A site that mixes greasy side chains, exposed backbone and charged groups poses a chemical problem: a binder has to cover the nonpolar surface while compensating every polar group it takes away from water. The target here, fatty acid-binding protein-like 2 from Decapoda, presents such a mixture across a methionine-rich helical region, several strands and their loops. The binder is a nanobody. None of these designs has been made or assayed, so all structures and binding effects are computed predictions.

Target sequence: MVQFIGTYKHESDENLEEVFIKMGMGFLMRKLALRSKPTVEVEVDGDTWTITTKVVFSVEDDKLIQTPVENQGDRVMTSVRHFTSDGLIQTLTHTASGTVATRHYKRV

Starting nanobody: QLQLVESGGGLVQAGGSMRLSCAASGTSLIFYGGWHRQAPGKQRELVAKINDDGTDYDDSVKGRFTISRDNTKNTVYLQMNSLKVEDTAVYYCAARTVRDYERAYWGQGTQVTVSS

The two are predicted to dock like this:
């Protein structure tokens, strides 16, 4: 049975820079973002899902807690998360351009 | 969370100038800033955008509007010169951050009215 709750460490990306280009991210920002190795934490409390992304190289080891509250921003991407027995595959689609990227994480 | 606060709008005569400001609160690094506008009965349209590679403008405002930013104040500006009645609209600031790149954040809008 696939477990959703847990911690997932980034392994690899496919086509992520192309998505960042379509989103309007400049060269220096893309270099910084592509070097990061985020850790994703998934918690579920009742019907509330909390997915927290930590950027290891730039963050204190404290909580990047993203609680499920009303968001003030508009989503510009569709994000689909596929949980497997040993990992997580995130498929990112930039809505306006249709450009697709994947990010691969391993369960730890 | 990222909050964007626009200021600087108001009433101005055609041919005049006005500067809009958009101050971002929060600690996330902004990779994209933009100004959009929406005239009554029209769709919101991009006016100007800025990232670390440079700026870009809608053809209708090239040579008249200048977008800039001050990273020390986390603020994006729109300098509007040679204003025309057709520039009358609600102007919205937009920003995207590295920490939360899946979302675009918007200000509440500021009215710019250009009278002849």
């Amino acid at each position: 049975m696939v477990q959703f709750i847990g911690t997932y460490k980034h392994e690899s990306d496919e086509n992520l820079e192309e998505v960042f280009i379509k989103m309007g991210m400049g060269f220096l920002m893309r270099k910084l973002a592509l070097r990061s190795k985020p850790t994703v934490e998934v918690e579920v409390d009742g019907d509330t899902w909390t997915i927290t992304t930590k950027v290891v190289f730039s963050v204190e080891d404290d909580k990047l807690i993203q609680t499920p509250v009303e968001n003030q921003g508009d989503r510009v991407m569709t994000s689909v998360r596929h949980f497997t027995s040993d990992g997580l595959i995130q498929t990112l689609t930039h809505t306006a351009s249709g450009t697709v990227a994947t990010r691969h994480y391993k369960r730890v | 969370q990222l909050q964007l606060v626009e200021s600087g709008g108001g009433l101005v005569q055609a041919g005049g100038s006005m500067r809009l400001s958009c101050a971002a609160s929060g600690t996330s690094l902004i990779f994209y800033g933009g100004w959009h506008r929406q005239a009554p009965g029209k769709q919101r349209e991009l006016v100007a955008k800025i990232n670390d590679d440079g700026t870009d403008y809608d053809d209708s405002v090239k040579g008249r509007f200048t977008i800039s930013r001050d990273n020390t104040k986390n603020t994006v500006y729109l300098q509007m010169n040679s204003l025309k009645v057709e520039d009358t609209a609600v102007y919205y600031c937009a920003a995207r951050t590295v920490r939360d790149y899946e979302r675009a954040y918007w200000g509440q809008g500021t009215q710019v009215t250009v009278s002849s």

Residues are numbered sequentially along each chain, not by an antibody scheme. In the starting model, the binder's CDR1 and CDR2 loops meet the helical region, while CDR3 reaches from there to the strands and the target loop around Asp74. Each variant is built on and compared with the parent sequence, meaning the best design so far.

## Arg99Ala

In CDR3, binder Arg99 only grazes target Leu64. Is the interaction likely to be reinforced by Arg99Ala?

Prediction: Yes, likely reinforced. Ala99 has no steady target contact, although binder Arg103 gains a hydrogen bond to the backbone of target Gln72. The benefit may come from removing a long, charged side chain from a nonpolar neighbourhood. Ala99 joins the parent sequence.

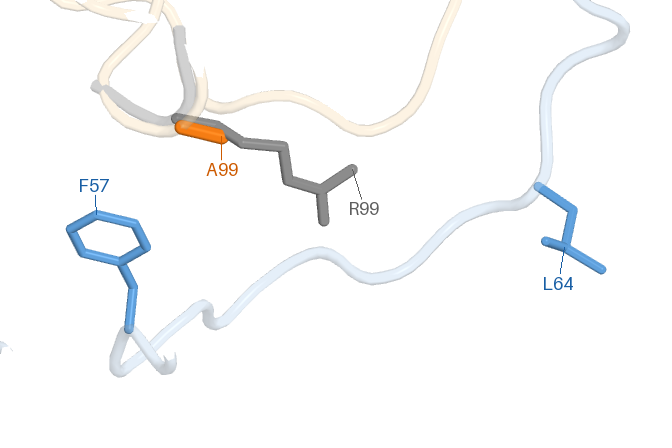
Arg99Ala, with the old side chain in gray, the new one in orange, and target Phe57 and Leu64 in blue. Only one of the repeated predictions is pictured each time, with dashes for its possible hydrogen bonds; some don't hold up in repeat predictions, and the text doesn't count them.

## Arg96Leu

Binder Arg96, in CDR3, hydrogen-bonds to the backbone of target Met23. Before Arg96Leu goes on an order sheet, does it hurt binding?

Prediction: No, it is expected to help. Leu96 gives up that bond and rests against target Val76, while binder Ala99 and Trp106 gain packing against target Phe57 and Asp74, respectively. The added packing plausibly outweighs the lost bond. Leu96 is carried forward.

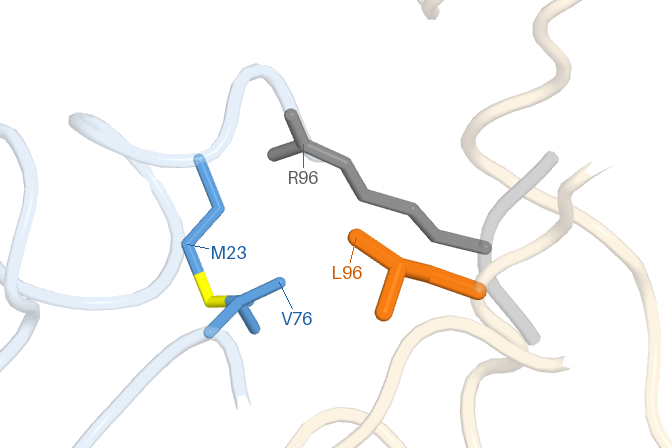
Arg96Leu with target Met23 and Val76.

## Ser28Tyr

In CDR1, binder Ser28 makes only glancing contact with target Gln66. Does Ser28Tyr push affinity up or down?

Prediction: Up, in the model. Tyr28 lies against target Gln66, probably because its broad ring spans a gap that serine is too small to fill. The parent sequence takes on Tyr28.

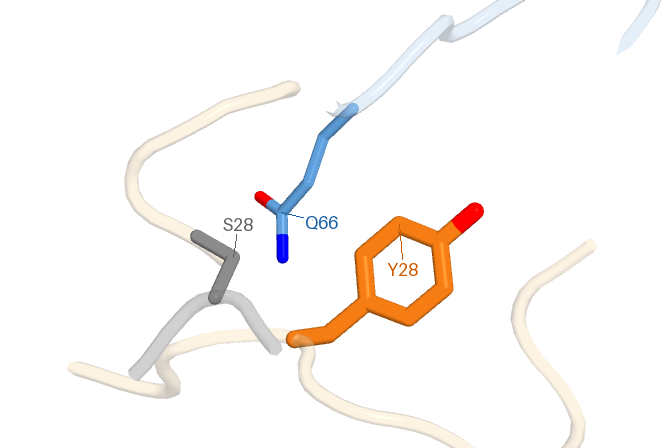
Ser28Tyr beside target Gln66.

## Tyr32Leu and Asp100Gln

Binder Tyr32 in CDR1 has no lasting target contact, and binder Asp100 in CDR3 leans on target Pro68. Are Tyr32Leu and Asp100Gln together likely to reinforce the interaction?

Prediction: Yes, they likely do. Leu32 brushes target Met23 and Gly24, and Gln100 stays against Pro68. Binder Leu29 gains contact with target Phe57 and Leu64, and the backbone of binder Leu2 hydrogen-bonds to target Gln72, while CDR2 loses some contact with target Gly24 and Met25. Neither replacement can be credited alone, and both are kept.

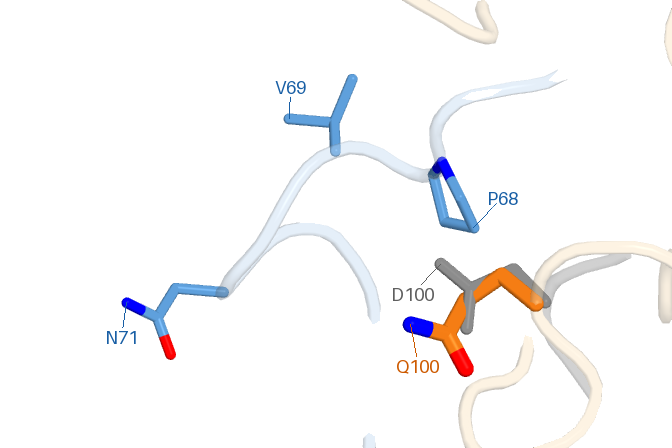
Asp100Gln with target Pro68, Val69 and Asn71.

## Glu102Tyr

Binder Glu102, in CDR3, forms a salt bridge with target Arg75. It also pairs backbones with the target's Val76, touches Met77 and Leu92, and hydrogen-bonds to Gln90. Would Glu102Tyr hurt binding?

Prediction: Yes, modelled binding suffers greatly. Tyr102 preserves most of these contacts and adds a backbone hydrogen bond with target Met77, but the salt bridge is gone. The missing charge is the likely cost, so Glu102 stays.

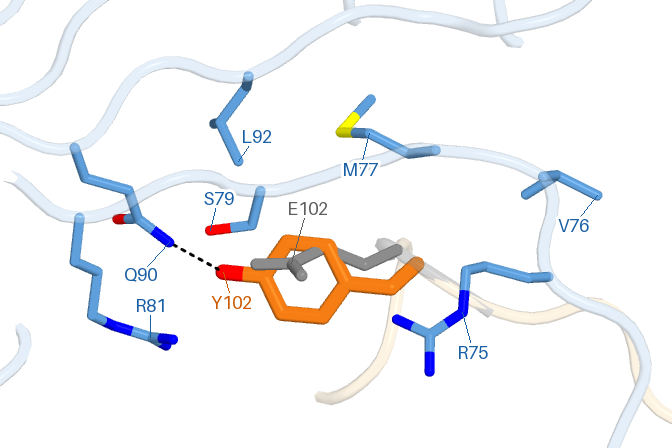
Glu102Tyr among target Arg75, Val76, Met77, Gln90 and Leu92.

## Asp52Asn

In CDR2, binder Asp52 sits against target Gly26 and hydrogen-bonds to the backbone of target Gly26 and Leu28. Which way does Asp52Asn move affinity?

Prediction: Down, by a large computed margin. The variant cannot be placed reliably on the target, so its contacts are unknown. Aspartate sits near the start of a target helix, where backbone NH groups favor a negative charge, and neutral asparagine may be a poor substitute. The parent sequence is unchanged.

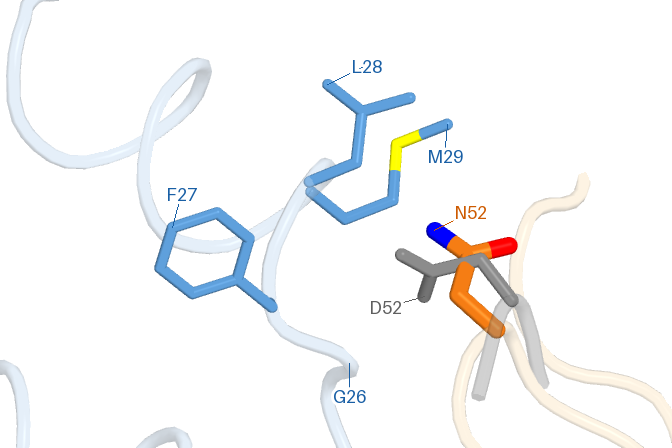
Asp52Asn laid onto the parent's pose, with target Gly26, Phe27, Leu28 and Met29.

## Asp52Gly

Is the interaction likely to be reinforced by Asp52Gly, which removes the binder side chain that bonds to the target backbone at Gly26 and Leu28?

Prediction: No, likely severely undermined. Gly52 makes only a backbone hydrogen bond with target Gly24, and neighbouring binder Asp53 loses its packing against target Gly26. This again suggests that the carboxylate anchors CDR2 at the helix end. Asp52 remains.

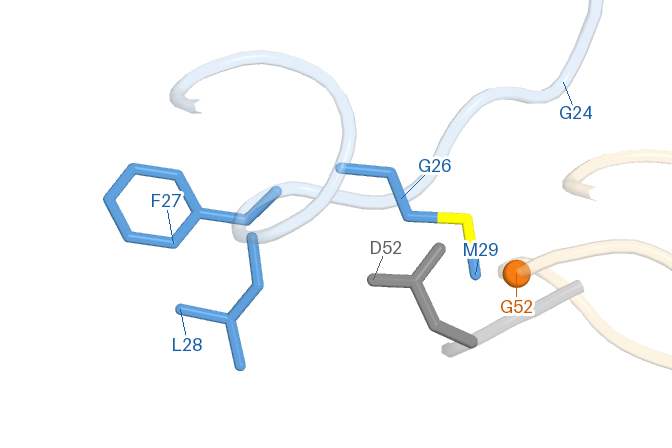
Asp52Gly with target Gly24, Gly26 and Leu28.

## Phe31Ile

Binder Phe31, in CDR1, covers target Met23, Gly24, Met25 and Met29. Does Phe31Ile harm binding?

Prediction: Yes, binding is expected to suffer badly. Ile31 still reaches target Met25 and Met29 but no longer Met23 or Gly24. Hydrophobicity alone seems insufficient where a flat ring can spread across the whole patch. The parent sequence keeps Phe31.

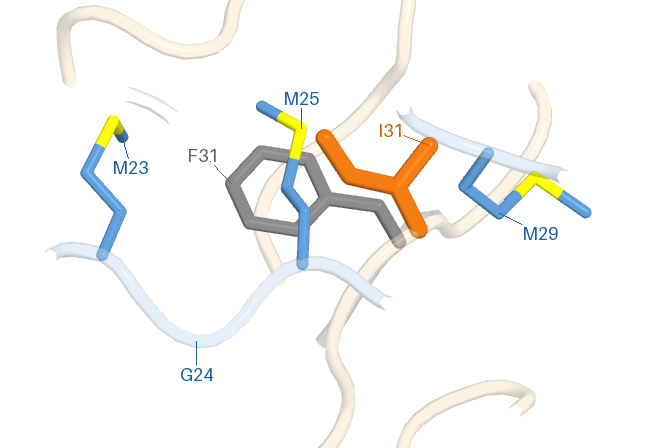
Phe31Ile against target Met23, Gly24, Met25 and Met29.

## Val98Tyr

In CDR3, binder Val98 nestles among target Met29, Ala33 and Phe57. Does Val98Tyr raise or lower affinity?

Prediction: It lowers modelled affinity sharply. Tyr98 trades target Met29 for Val55 and hydrogen-bonds to target Ser36, and binder Glu102 gains a salt bridge with target Arg81. However, binder Thr27 and Tyr28 lose contacts with target Gln66, and binder Leu2 loses its bond to target Gln72. The larger ring probably shifts how the nanobody sits. Val98 stays.

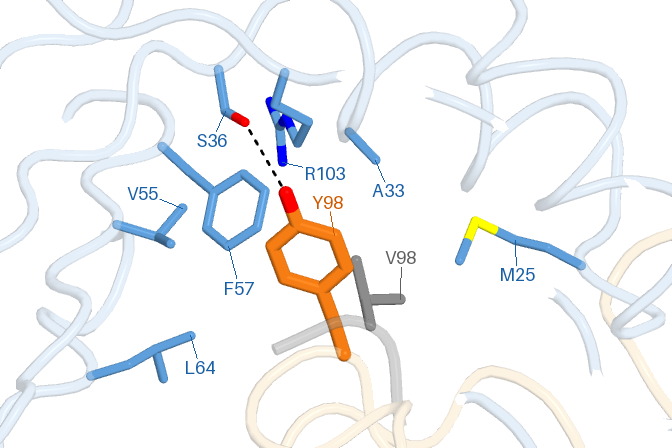
Val98Tyr with target Ala33, Ser36, Val55 and Phe57.

## Ala99Arg

Binder Ala99 now touches target Phe57 and Gln66. Is the interaction likely to be reinforced by Ala99Arg, which restores the starting residue?

Prediction: No, likely greatly undermined. Arg99 contacts target Gln66 and bonds to it through its own backbone, but leaves Phe57. The binder's CDR1 loses contacts with both of those target residues, suggesting that arginine crowds a surface the two loops share. Ala99 is retained.

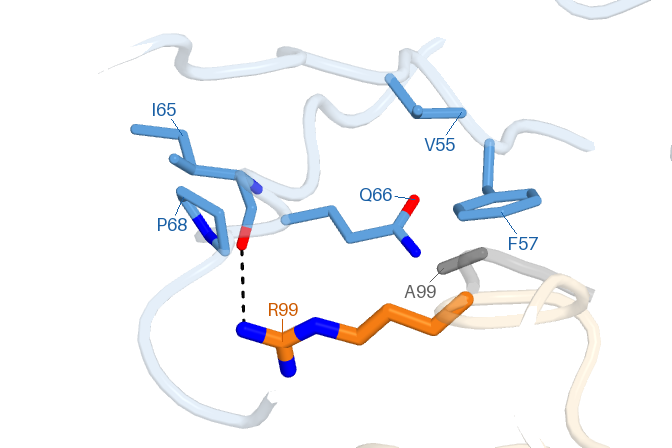
Ala99Arg near target Phe57, Gln66 and Pro68.

## Asn51Lys

Binder Asn51, in CDR2, hydrogen-bonds to the backbone of target Gly24. Would ordering Asn51Lys mean giving up binding strength?

Prediction: Yes, computed binding suffers heavily. Lys51 merely skims target Met23 and Gly24, and binder Asp52 and Asp53 also lose contacts. Lysine may be too long to make the close backbone bond, unsettling its neighbours as a result. The replacement is dropped.

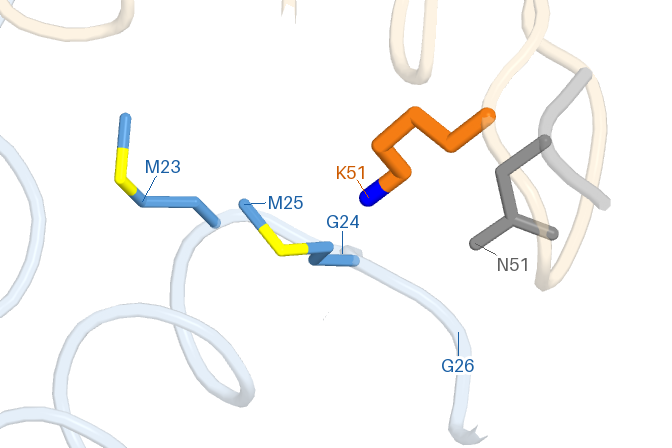
Asn51Lys with target Met23, Gly24, Met25 and Gly26.

## Arg103Gly

The binder's Arg103, in CDR3, lies along target Gly73, Asp74 and Arg75 and hydrogen-bonds to the Gly73 backbone, with its positive charge close to that of Arg75. Does Arg103Gly push affinity up or down?

Prediction: Far down, according to the model. No dependable bound arrangement emerges, so new contacts cannot explain the result. Lost packing and a floppier backbone may outweigh any relief from charge repulsion. The binder keeps Arg103.

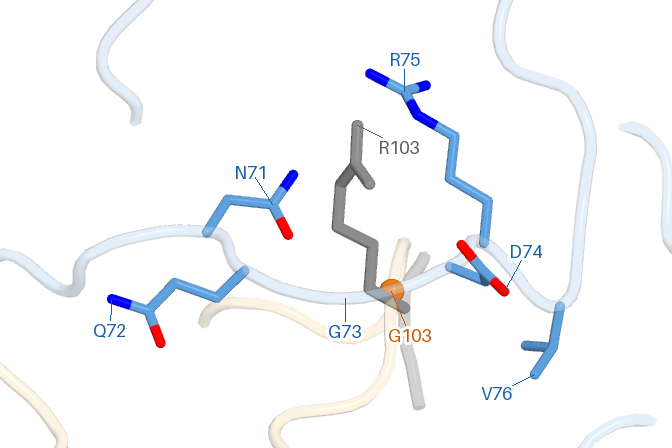
Binder Arg103Gly beside target Gly73, Asp74 and Arg75.

## Glu102Leu

Binder Glu102 touches nonpolar target Met77 and Leu92 as well as polar Arg75 and Gln90. Is Glu102Leu likely to reinforce the interaction?

Prediction: No, it likely undermines it severely. Leu102 pairs backbones with target Val76 and Met77 and touches Met77 and Ser79, but the bonds to Arg75 and Gln90 disappear. Nonpolar contact apparently cannot stand in for the carboxylate. Glu102 remains.

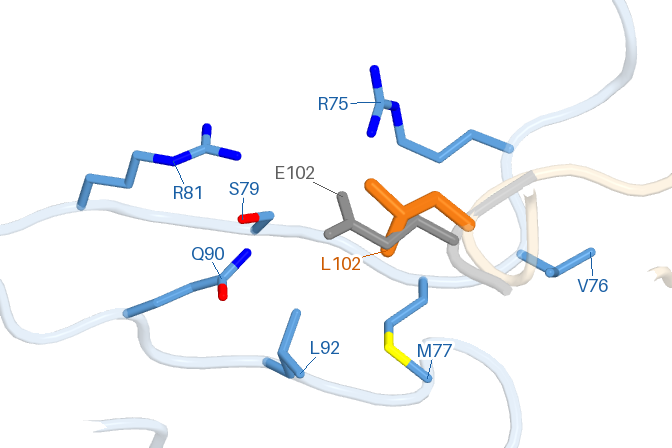
Glu102Leu among target Arg75, Val76, Met77, Ser79 and Gln90.

## Glu102Ala

Glu102Ala trims the binder's salt-bridge partner for target Arg75 to a methyl group. Does that hurt binding?

Prediction: Yes, predicted binding is much weaker. Ala102 keeps the backbone pairing with target Val76 and touches target Met23, while CDR1 loses contacts with target Gln66. Aromatic, aliphatic and small replacements all fare poorly here, which points to charge more than size. The parent sequence stands.

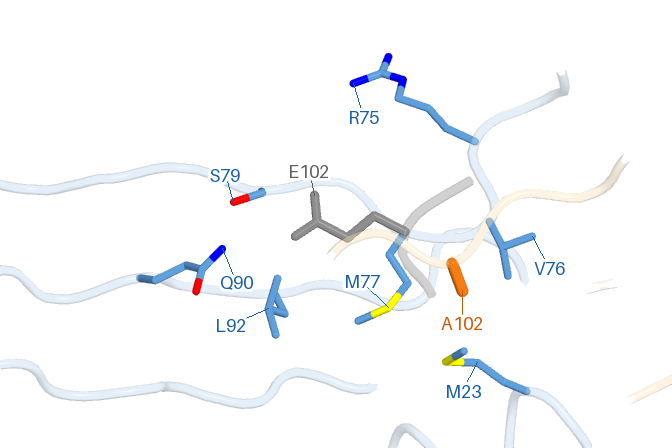
Glu102Ala with target Met23, Arg75 and Val76.

## Tyr28Val

Binder Tyr28 rests on target Gln66 and now also hydrogen-bonds to the backbone of target Thr67. Does Tyr28Val move affinity up or down?

Prediction: Neither direction, it seems from the model. Val28 has only faint contact with target Gln66. Given tyrosine's earlier advantage over serine, the contacts do not explain this tolerance. Tyr28 stays in the parent sequence.

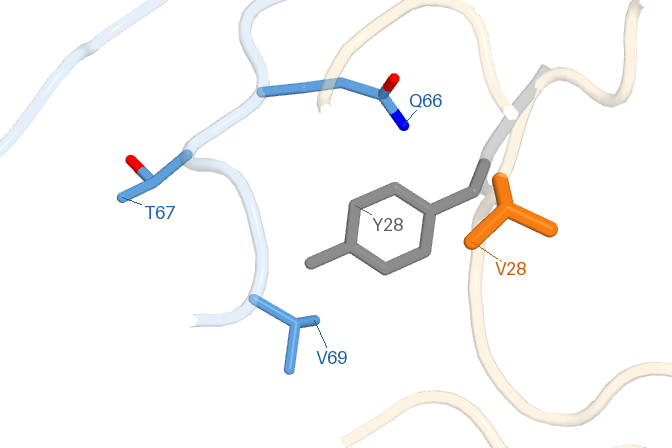
Tyr28Val with target Gln66, Thr67 and Val69.

## Leu29Pro

In CDR1, binder Leu29 presses against target Phe57 and Leu64. Is the interaction likely to be reinforced by Leu29Pro?

Prediction: No, likely undermined. Pro29 touches target Leu32 instead. Proline's short reach and constrained backbone probably keep it from the hydrophobic pair that leucine covers. Leu29 is retained.

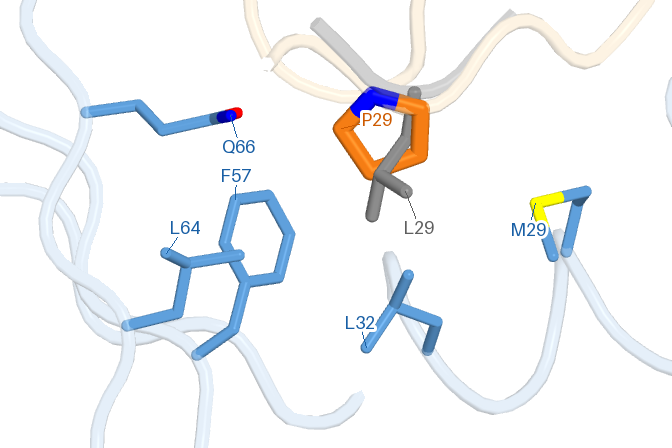
Leu29Pro near target Leu32, Phe57 and Leu64.

## Asp52Leu

Asp52Leu puts a hydrocarbon side chain where the binder hydrogen-bonds to the backbone of target Gly26 and Leu28. Does binding pay a price?

Prediction: Yes, a large one is expected. The model finds no trustworthy placement for this variant. Leucine's side chain cannot accept hydrogen bonds, and the result fits the need for a carboxylate inferred from asparagine and glycine. Asp52 stays.

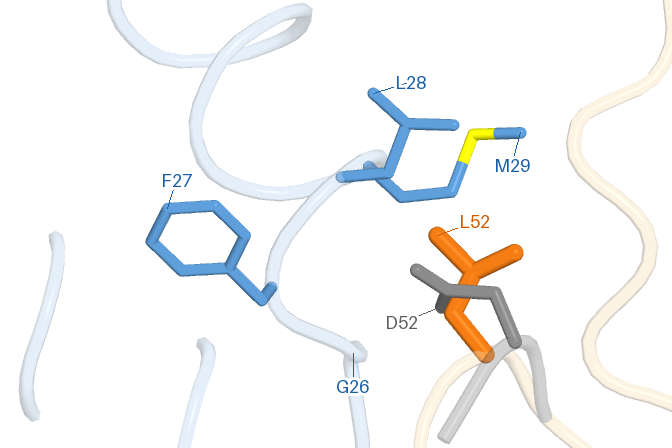
Asp52Leu laid onto the parent's pose, with target Gly26, Phe27, Leu28 and Met29.

## Leu32Met

Binder Leu32 only just reaches target Met23 and Gly24. Does Leu32Met send affinity higher or lower?

Prediction: Neither, as computed affinity is about the same. Met32 settles against target Gly24, and binder Gln1 picks up contact with target Val69. These additions are perhaps too marginal to matter. The parent sequence keeps Leu32.

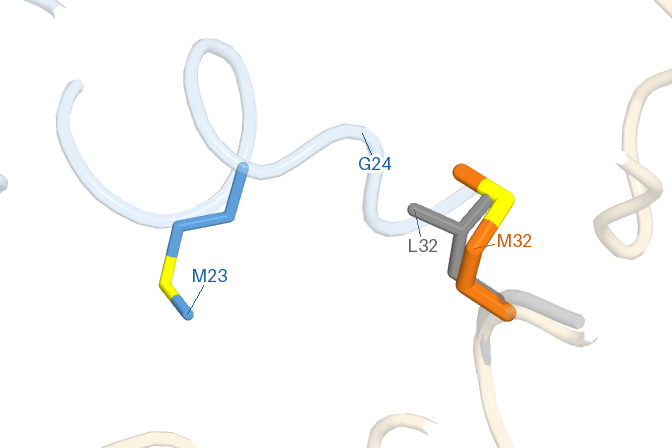
Leu32Met beside target Met23 and Gly24.

## Thr27Ser

In CDR1, binder Thr27 hydrogen-bonds through its backbone to target Gln66. Is the interaction likely to be reinforced by Thr27Ser?

Prediction: No, likely left as is. Ser27 makes the same backbone bond, which presumably has little use for threonine's extra methyl group. Thr27 remains.

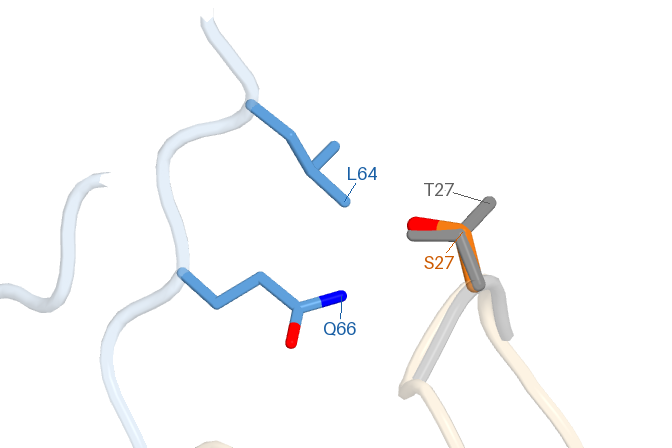
Thr27Ser with target Leu64 and Gln66.

## What does this target want from a binder?

The best design overall carries Ser28Tyr, Tyr32Leu, Arg96Leu, Arg99Ala and Asp100Gln. It is predicted to bind far better than the starting nanobody, and its interface is modelled with confidence.

Final nanobody: QLQLVESGGGLVQAGGSMRLSCAASGTYLIFLGGWHRQAPGKQRELVAKINDDGTDYDDSVKGRFTISRDNTKNTVYLQMNSLKVEDTAVYYCAALTVAQYERAYWGQGTQVTVSS

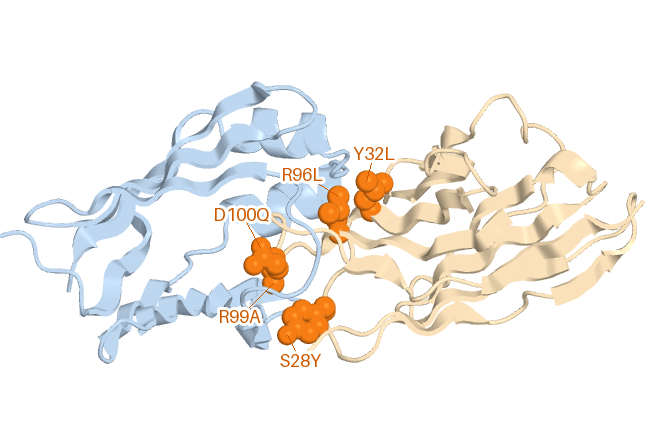
The whole final complex, with the target in pale blue, the binder in pale orange and side chains that differ from the start as orange spheres.

The predictions favor two acidic anchors on the binder: Asp52 at the start of a target helix, and Glu102 against target Arg75. Every neutral replacement tried at either position is heavily disfavored. They also favor a short amide at binder position 51 over lysine, and arginine at binder position 103 over glycine, despite the like charge nearby.

Between these anchors, the models prefer nonpolar side chains of fitting shape. On the binder, that means an aromatic Phe31 over the target's methionines, leucines at 29 and 96, a compact Val98 and a small Ala99. Binder Tyr101 also sits among hydrophobic target residues, though no variant tests it. Binder positions 27, 28 and 32 appear more forgiving, accepting serine, valine and methionine, respectively.

The predictions argue against arginine at binder positions 96 and 99, proline at 29 and a bulky ring at 98. At this site, a new local contact is not expected to pay off if it costs an acidic anchor or loosens a neighbouring loop.